# Nanobody design review: archaeal translation initiation factor 2 subunit beta

The surface covered by this nanobody (VHH) was a patch of loops and short strand segments on archaeal translation initiation factor 2 subunit beta. It offered cysteines and small side chains to rest against, accessible backbone for hydrogen bonds, and charges of both signs.

Target sequence: MTKSDYENLLDRIKDKLGDTDNESQTRFELPVVDVMWEGQKTFLRNFSEFPKILRRDPQKVLQYLSKEFAVPAEMQGDKAMFVGRRAPDDFTRLFQIYVKDYLECTTCKSPDTKILKENRISFLICEACGAKSTLKGKYA

Starting nanobody: QLQLVESGGGLVQAGGSLRLSCTASGSAYRMGWFRQGPGKEREFVAVIVISKSATYYVDSVKGRFTISRDNAKNTLYLQMNSLKSEDTAVYYCAAARERTVNFDYWGKGTRVTVSS

This is the structural model for those sequences.
Amino acid sequence: MTKSDYENLLDRIKDKLGDTDNESQTRFELPVVDVMWEGQKTFLRNFSEFPKILRRDPQKVLQYLSKEFAVPAEMQGDKAMFVGRRAPDDFTRLFQIYVKDYLECTTCKSPDTKILKENRISFLICEACGAKSTLKGKYA
Amino acid sequence: QLQLVESGGGLVQAGGSLRLSCTASGSAYRMGWFRQGPGKEREFVAVIVISKSATYYVDSVKGRFTISRDNAKNTLYLQMNSLKSEDTAVYYCAAARERTVNFDYWGKGTRVTVSS
């Protein structure tokens, strides 16, 4: 490897790190899904990490996944079991949709939101910008 | 009693830049900028959650405006680039001292006029 090739490699690594560092440090990162199949069942082995980082009720998150896959699901400790074989990418996509539709503030897109139920109406409350909006999906 | 004093407003041509400042008399959990154009309701512009250094923007200013803070000077900034006539407004600094939904403290505002 010549000196020029070595320097070019370093520049490429520096550019990639710089791009990552240039992104807002406010970005919300979902855990990587850990999926295993046993027969005709799917286990999301790190299920419990998702409600924790989302700051949402684990049972409501499970219900969302169960409804979107249209299959029965059950919590088993830190894991969740789903009937049928489901690809890891399907879980990732469903969590990304969940974040966009049920977590992110509609005004500023901050993930720092909470759900407040008043008079049987669920509201999405943004702790960054202060916006309050009605949460209309089946999640509540 | 948290007091907020804005400065840096003025007249600027479209495509130009301005930097707004807001000096706070004490600490806050989050600080932000709101604006009110002629005949319009006050609207959210940008916010920083101070302990996390997390920043958020309304879509219409994303990529053009940057919110930042100098902790040593207890000063909030709004760098406004690529200004458009629709950015003309009185800009208000706002703060919350605690993790609450509402901004409880407001400055008197600084006027920004963008001419075409």
């Amino acid at each position: 490897m010549t000196k020029s090739d070595y320097e070019n490699l370093l520049d490429r690594i520096k550019d990639k790190l710089g791009d990552t560092d240039n992104e807002s440090q406010t970005r919300f990162e979902l855990p990587v899904v850990d999926v295993m199949w046993e027969g005709q069942k799917t286990f999301l082995r790190n299920f419990s990490e998702f409600p924790k980082i989302l700051r949402r009720d684990p049972q409501k998150v499970l219900q969302y996944l169960s409804k979107e896959f249209a299959v029965p699901a059950e919590m088993q400790g830190d894991k969740a079991m789903f009937v049928g074989r489901r690809a890891p990418d399907d879980f990732t996509r469903l969590f990304q949709i969940y974040v966009k539709d049920y977590l992110e503030c509609t005004t500023c897109k901050s993930p720092d939101t909470k759900i407040l139920k008043e008079n049987r109406i669920s509201f999405l409350i943004c702790e960054a910008c202060g916006a309050k909006s009605t949460l209309k999906g089946k999640y509540a | 009693q948290l007091q907020l004093v804005e400065s840096g407003g003025g007249l600027v041509q479209a495509g130009g830049s301005l930097r707004l400042s807001c000096t706070a008399s004490g600490s806050a959990y989050r600080m932000g900028w709101f604006r009110q154009g002629p005949g319009k309701e006050r609207e959210f512009v940008a916010v920083i959650v101070i302990s996390k250094s997390a920043t958020y923007y309304v879509d219409s200013v994303k990529g053009r405006f940057t919110i930042s803070r100098d902790n040593a000077k207890n000063t909030l900034y709004l760098q406004m680039n690529s200004l458009k006539s629709e950015d003309t407004a009185v800009y208000y600094c706002a703060a919350a001292r605690e993790r609450t939904v509402n901004f409880d403290y407001w400055g008197k505002g600084t006027r920004v006029t963008v001419s075409s």

Nothing here was measured in the laboratory; all structures and effects on binding were predicted by computation. Numbering is sequential along each chain and follows no antibody scheme.

At the start, binder F44, V47, V49, Y56 and F103 lay against the target loops around C108 and A128. Binder K52, D59 and R99 formed salt bridges with target D112, K109 and E127, respectively. Each design was made from the best design so far and compared with it, and mutations were carried forward only when it ranked higher.

## CDR2 and its neighbours

The first design combined A54F and T55I. Binder A54 had no stable contact with the target, while T55 grazed target S24 and T26. The pair came out far behind in the prediction, and the model could not place the binder reliably. The added hydrophobic bulk may have fitted poorly, though neither mutation was tested alone.

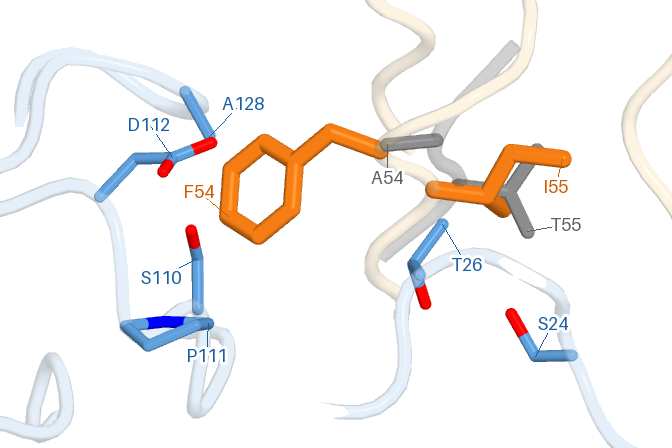
Binder A54F and T55I near target S24, T26 and P111, with old side chains gray, new ones orange and target residues blue. Here and below, any dashes link polar atoms that lie close in one sampled model; a bond that most other predictions lack is treated as absent in the text.

R30S and Y56N came next. Binder R30 touched target A128 and hydrogen-bonded to the backbone of E127 and A128, while binder Y56 rested on target C108, S110, P111 and A128. This design ranked far lower. No dependable binding arrangement emerged, plausibly because the shorter side chains could not reach the same backbone or cover the same surface.

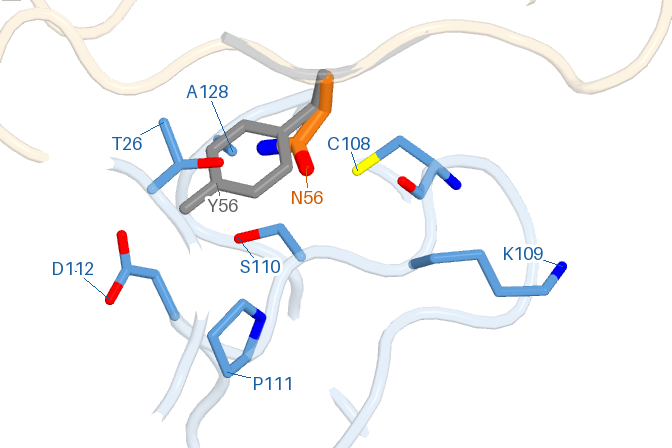
Binder Y56N beside target C108, S110, P111 and A128.

V49I and K52R changed binder residues that touched target A128 and formed a salt bridge with target D112, respectively. By the model, the design was more likely to bind, and both mutations were kept. I49 and R52 had the same partners as their predecessors, so the contacts did not explain the gain.

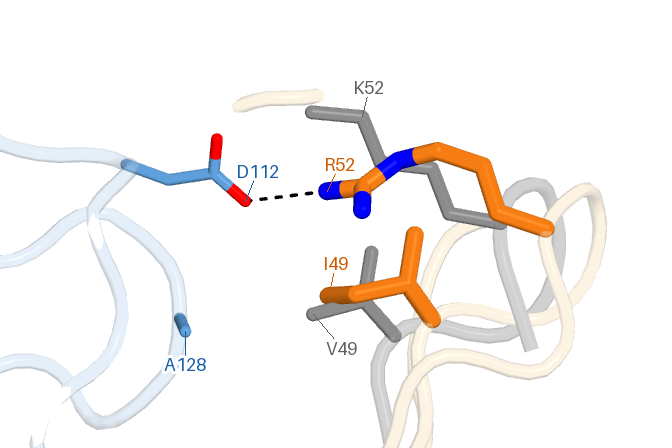
Binder K52R and V49I with target D112 and A128.

## The target segment from I125 to G130

In the next design, V47I enlarged a binder residue lying against target A128, and F103A removed a ring lying against target C129. It ranked far below the best design so far and had no trustworthy placement. Crowding at position 47 or a gap left by the ring could each have been responsible.

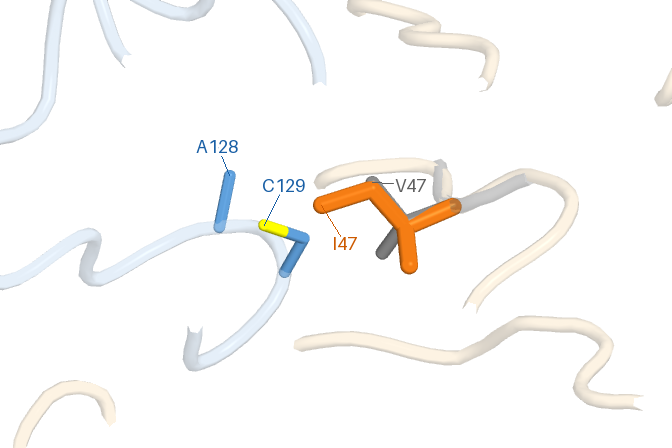
Binder V47I next to target A128 and C129.

Y29L, R52K and V101G were then made together. Binder Y29 had no regular partner, R52 paired with target D112, and V101 leaned on target I125 and G130. The prediction put this design far behind and left its position on the target uncertain. Lysine had already bridged to D112 in the starting design, so R52K alone seemed an unlikely cause.

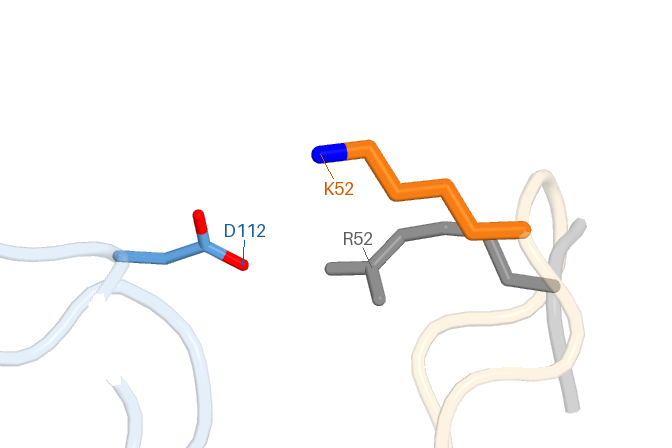
Binder R52K with target D112.

Another design paired V101G with T100S. Binder T100 only brushed target E127, next to the valine's contacts with target I125 and G130. The ranking was essentially unchanged, and neither mutation was kept. G101 made no lasting contact, S100 grazed target K114 and E127, and binder R30 settled against E127, perhaps compensating. Glycine's tolerance here cast suspicion on Y29L in the previous design, where the tyrosine may have supported the binder's own structure.

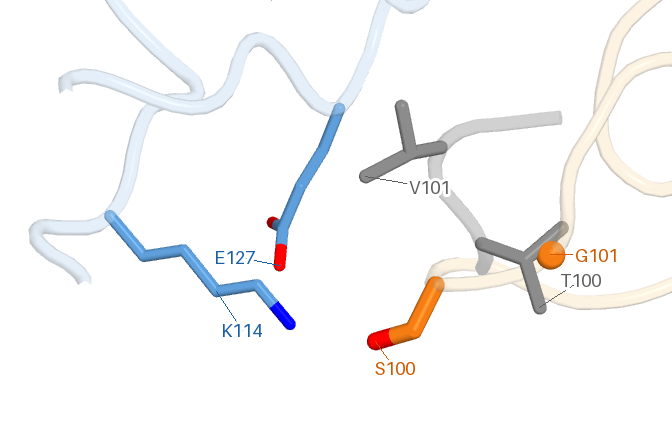
Binder V101G and T100S near target K114 and E127.

R30K and F103Y followed. Binder R30 hydrogen-bonded to the backbone of target E127 and touched A128, while binder F103 sat against target C129. This design came out ahead in the prediction and became the best design so far. The binder shifted, with K30 keeping the E127 bond and R99 gaining close contact with E127. Y103 stayed on C129 and added a hydrogen bond to the A128 backbone. Tyrosine's ability to offer a hydroxyl while keeping the ring was a plausible reason, although the lysine may have contributed.

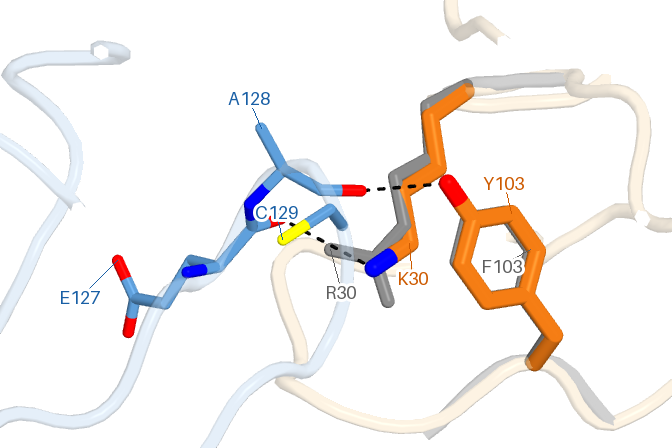
Binder R30K and F103Y with target E127, A128 and C129.

## The CDR2 turn and the CDR3 arginine

S51D and S53G replaced two binder serines, neither in sustained contact with the target. The design finished about level in the prediction and was not carried forward. Although the binder moved, D51 and G53 found no partners either, suggesting that these side chains mattered little to the interface.

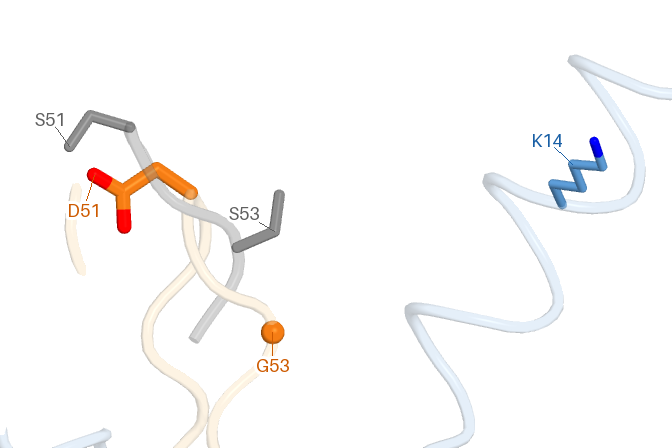
Binder S53G and S51D with target K14.

The next design carried S53P, R99I and T100P. Binder S53 was unengaged and T100 skimmed target E127. Binder R99 formed salt bridges with target D112 and E127, and lay against both E127 and the like-charged target R55. The model rated this design far less likely to bind. In a shifted arrangement, I99 and P100 held no stable contacts, P53 grazed target T26, and binder V101 lost target G130. Losing the salt bridges probably outweighed any relief from repulsion, though the prolines could also have distorted their loops.

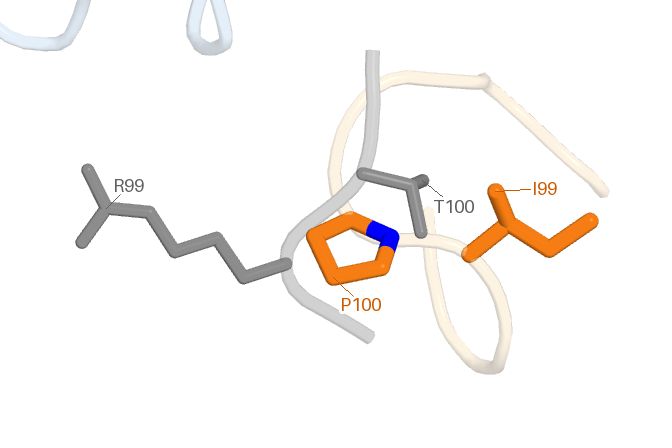
Binder mutations R99I and T100P in close-up.

## The target loop from C108 to D112

Y56H and R99W altered the binder tyrosine covering target C108, S110, P111 and A128, and the arginine paired with target D112 and E127. The result ranked far lower, without a reliable complex to inspect. Histidine offers a smaller, more polar ring and tryptophan cannot form salt bridges, so either change could have hurt.

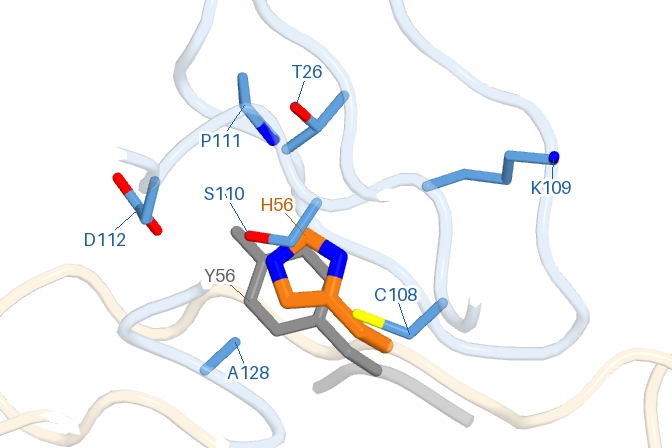
Binder Y56H near target C108, S110, P111 and D112.

I49W was tried with Y56L. Binder I49 touched target A128, which binder Y56 also reached while lying along the C108 loop. This pair fell far behind in the prediction, and no convincing placement was found. Leucine may have been a poor substitute for a flat aromatic face, or tryptophan too large for the space beside A128.

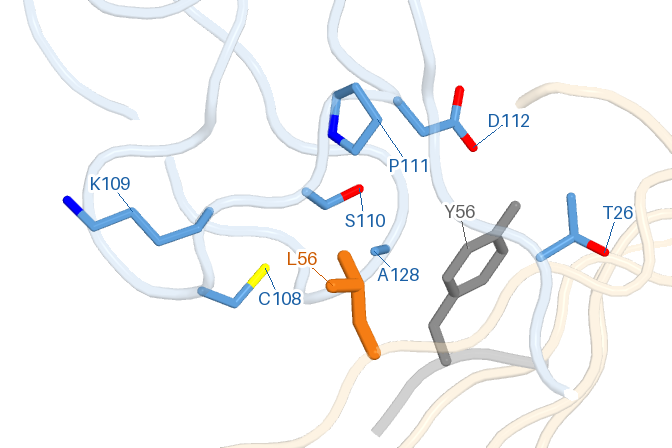
Binder Y56L with target C108, P111 and A128.

R52K, S53Q and Y56Q changed the binder's arginine at target D112, the unengaged serine beside it, and the tyrosine on the C108 loop. By the model, binding was much less likely, and the complex was poorly defined. Every design that replaced Y56 had now dropped sharply. That suggested a need for its ring, although other mutations had accompanied each replacement.

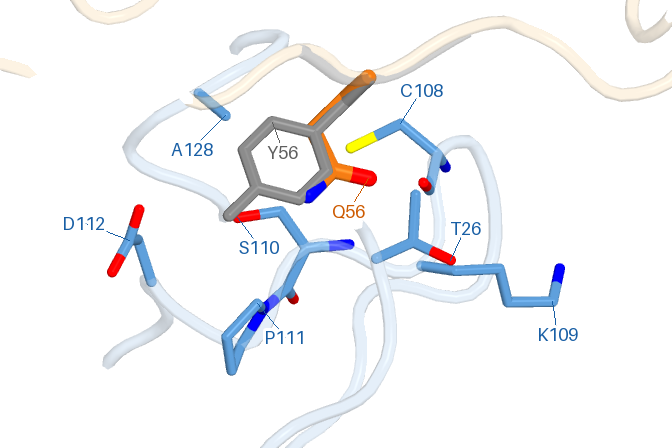
Binder Y56Q beside target C108, S110, P111 and A128.

## CDR3 beside target I125 and E127

R52T, S53G and V101P were introduced together. Binder R52 formed a salt bridge with target D112, S53 had no consistent partner, and V101 rested on target I125 and G130. The design ranked higher, and all three mutations were carried forward. As the binder shifted, P101 lay against target I125 and E127, while T52 and G53 lightly touched target T26 and Q25, respectively. Binder K30 gained a hydrogen bond to the backbone of target A128, and I49 lost its contact there. The salt bridge from position 52 was thus dispensable in this setting. Proline may have steadied CDR3 while supplying a nonpolar surface, but its effect was not isolated.

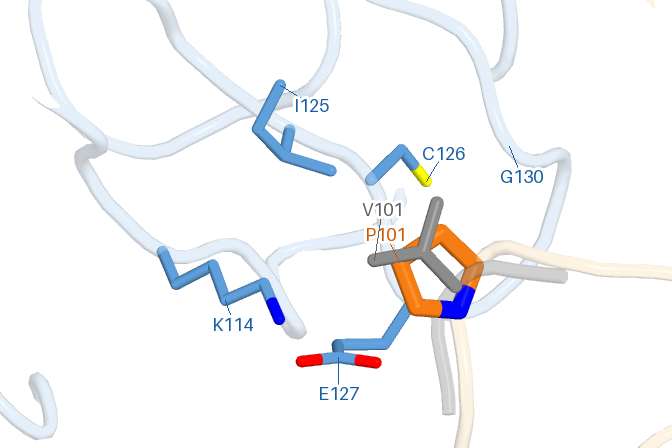
Binder V101P among target K114, I125, E127 and G130.

T100G and P101G removed the binder threonine that brushed target E127 and the proline on target I125 and E127. The prediction placed this design far behind. The binder moved, G100 still grazed E127, G101 had no stable partner, and K30 lost its bond to the A128 backbone. Adjacent glycines probably loosened the loop as well as removing contact surface.

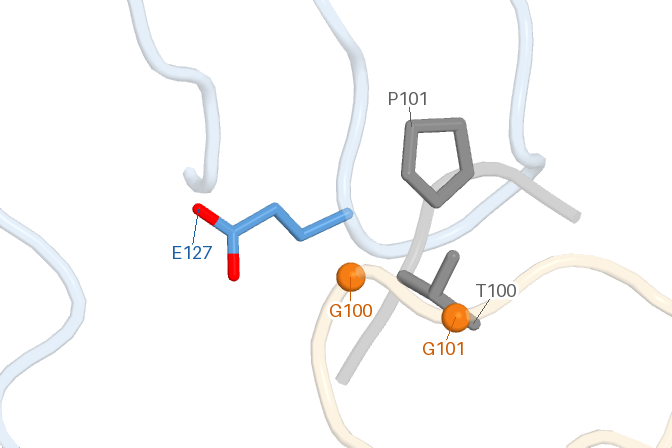
Binder P101G and T100G near target E127.

K30R, A96S and P101G were also combined. Binder K30 hydrogen-bonded to the backbone of target E127 and A128, A96 had no persistent contact, and P101 sat on target I125 and E127. This design ranked far lower. R30 preserved the backbone bonds, but neither S96 nor G101 engaged the target. The repositioned binder brought F44 onto target T107 and I49 onto A128, while Y56 lost target P111 and R99 lost its bridge to D112. P101G, shared with the previous design, was the likeliest cause. Because glycine had earlier replaced valine with little change, its cost seemed to depend on the surrounding sequence and binding arrangement.

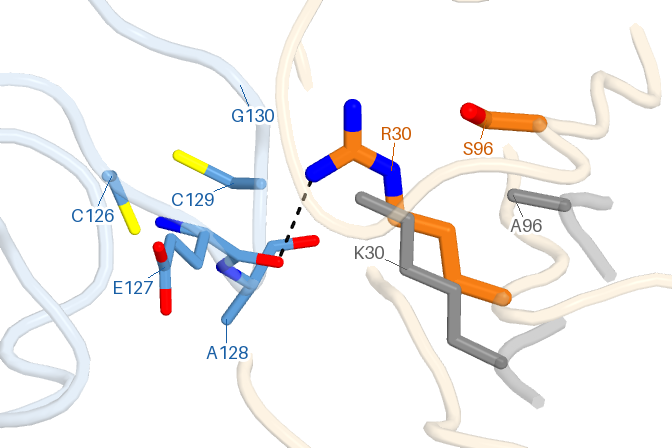
Binder K30R and A96S beside target C126 through G130.

## The interface as a whole

The best design overall came from the R52T, S53G and V101P step. It differed from the start by R30K, V49I, K52T, S53G, V101P and F103Y, ranked far higher, and had a confidently predicted interface.

Final nanobody: QLQLVESGGGLVQAGGSLRLSCTASGSAYKMGWFRQGPGKEREFVAVIIISTGATYYVDSVKGRFTISRDNAKNTLYLQMNSLKSEDTAVYYCAAARERTPNYDYWGKGTRVTVSS

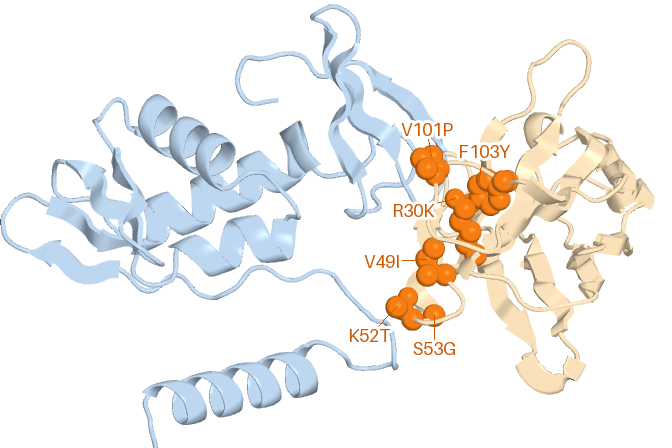
The final complex, with the target pale blue, the binder pale orange and side chains that differ from the start as orange spheres.

The predictions favored aromatic and nonpolar cover over the target's cysteine-bearing loops: binder Y56 across C108, S110, P111 and A128, binder F44 on C108 and C129, and binder V47 on A128. They also favored hydrogen bonds to the target backbone at E127 and A128, supplied by a long basic side chain at binder position 30 and a tyrosine at 103, whose ring covered C129. Binder R99 complemented target D112 and E127, and a compact proline at 101 suited target I125 and E127. Binder D59 paired with target K109, though, like F44, it was never varied.

Binder positions 51 to 53 left some room for change. The predictions disfavored combinations that removed the rings at 56 or 103, dropped the positive charge at 30 or 99, or turned P101 into glycine. With less certainty about the individual causes, they also argued for keeping Y29 and avoiding large aromatic side chains at 49 and 54.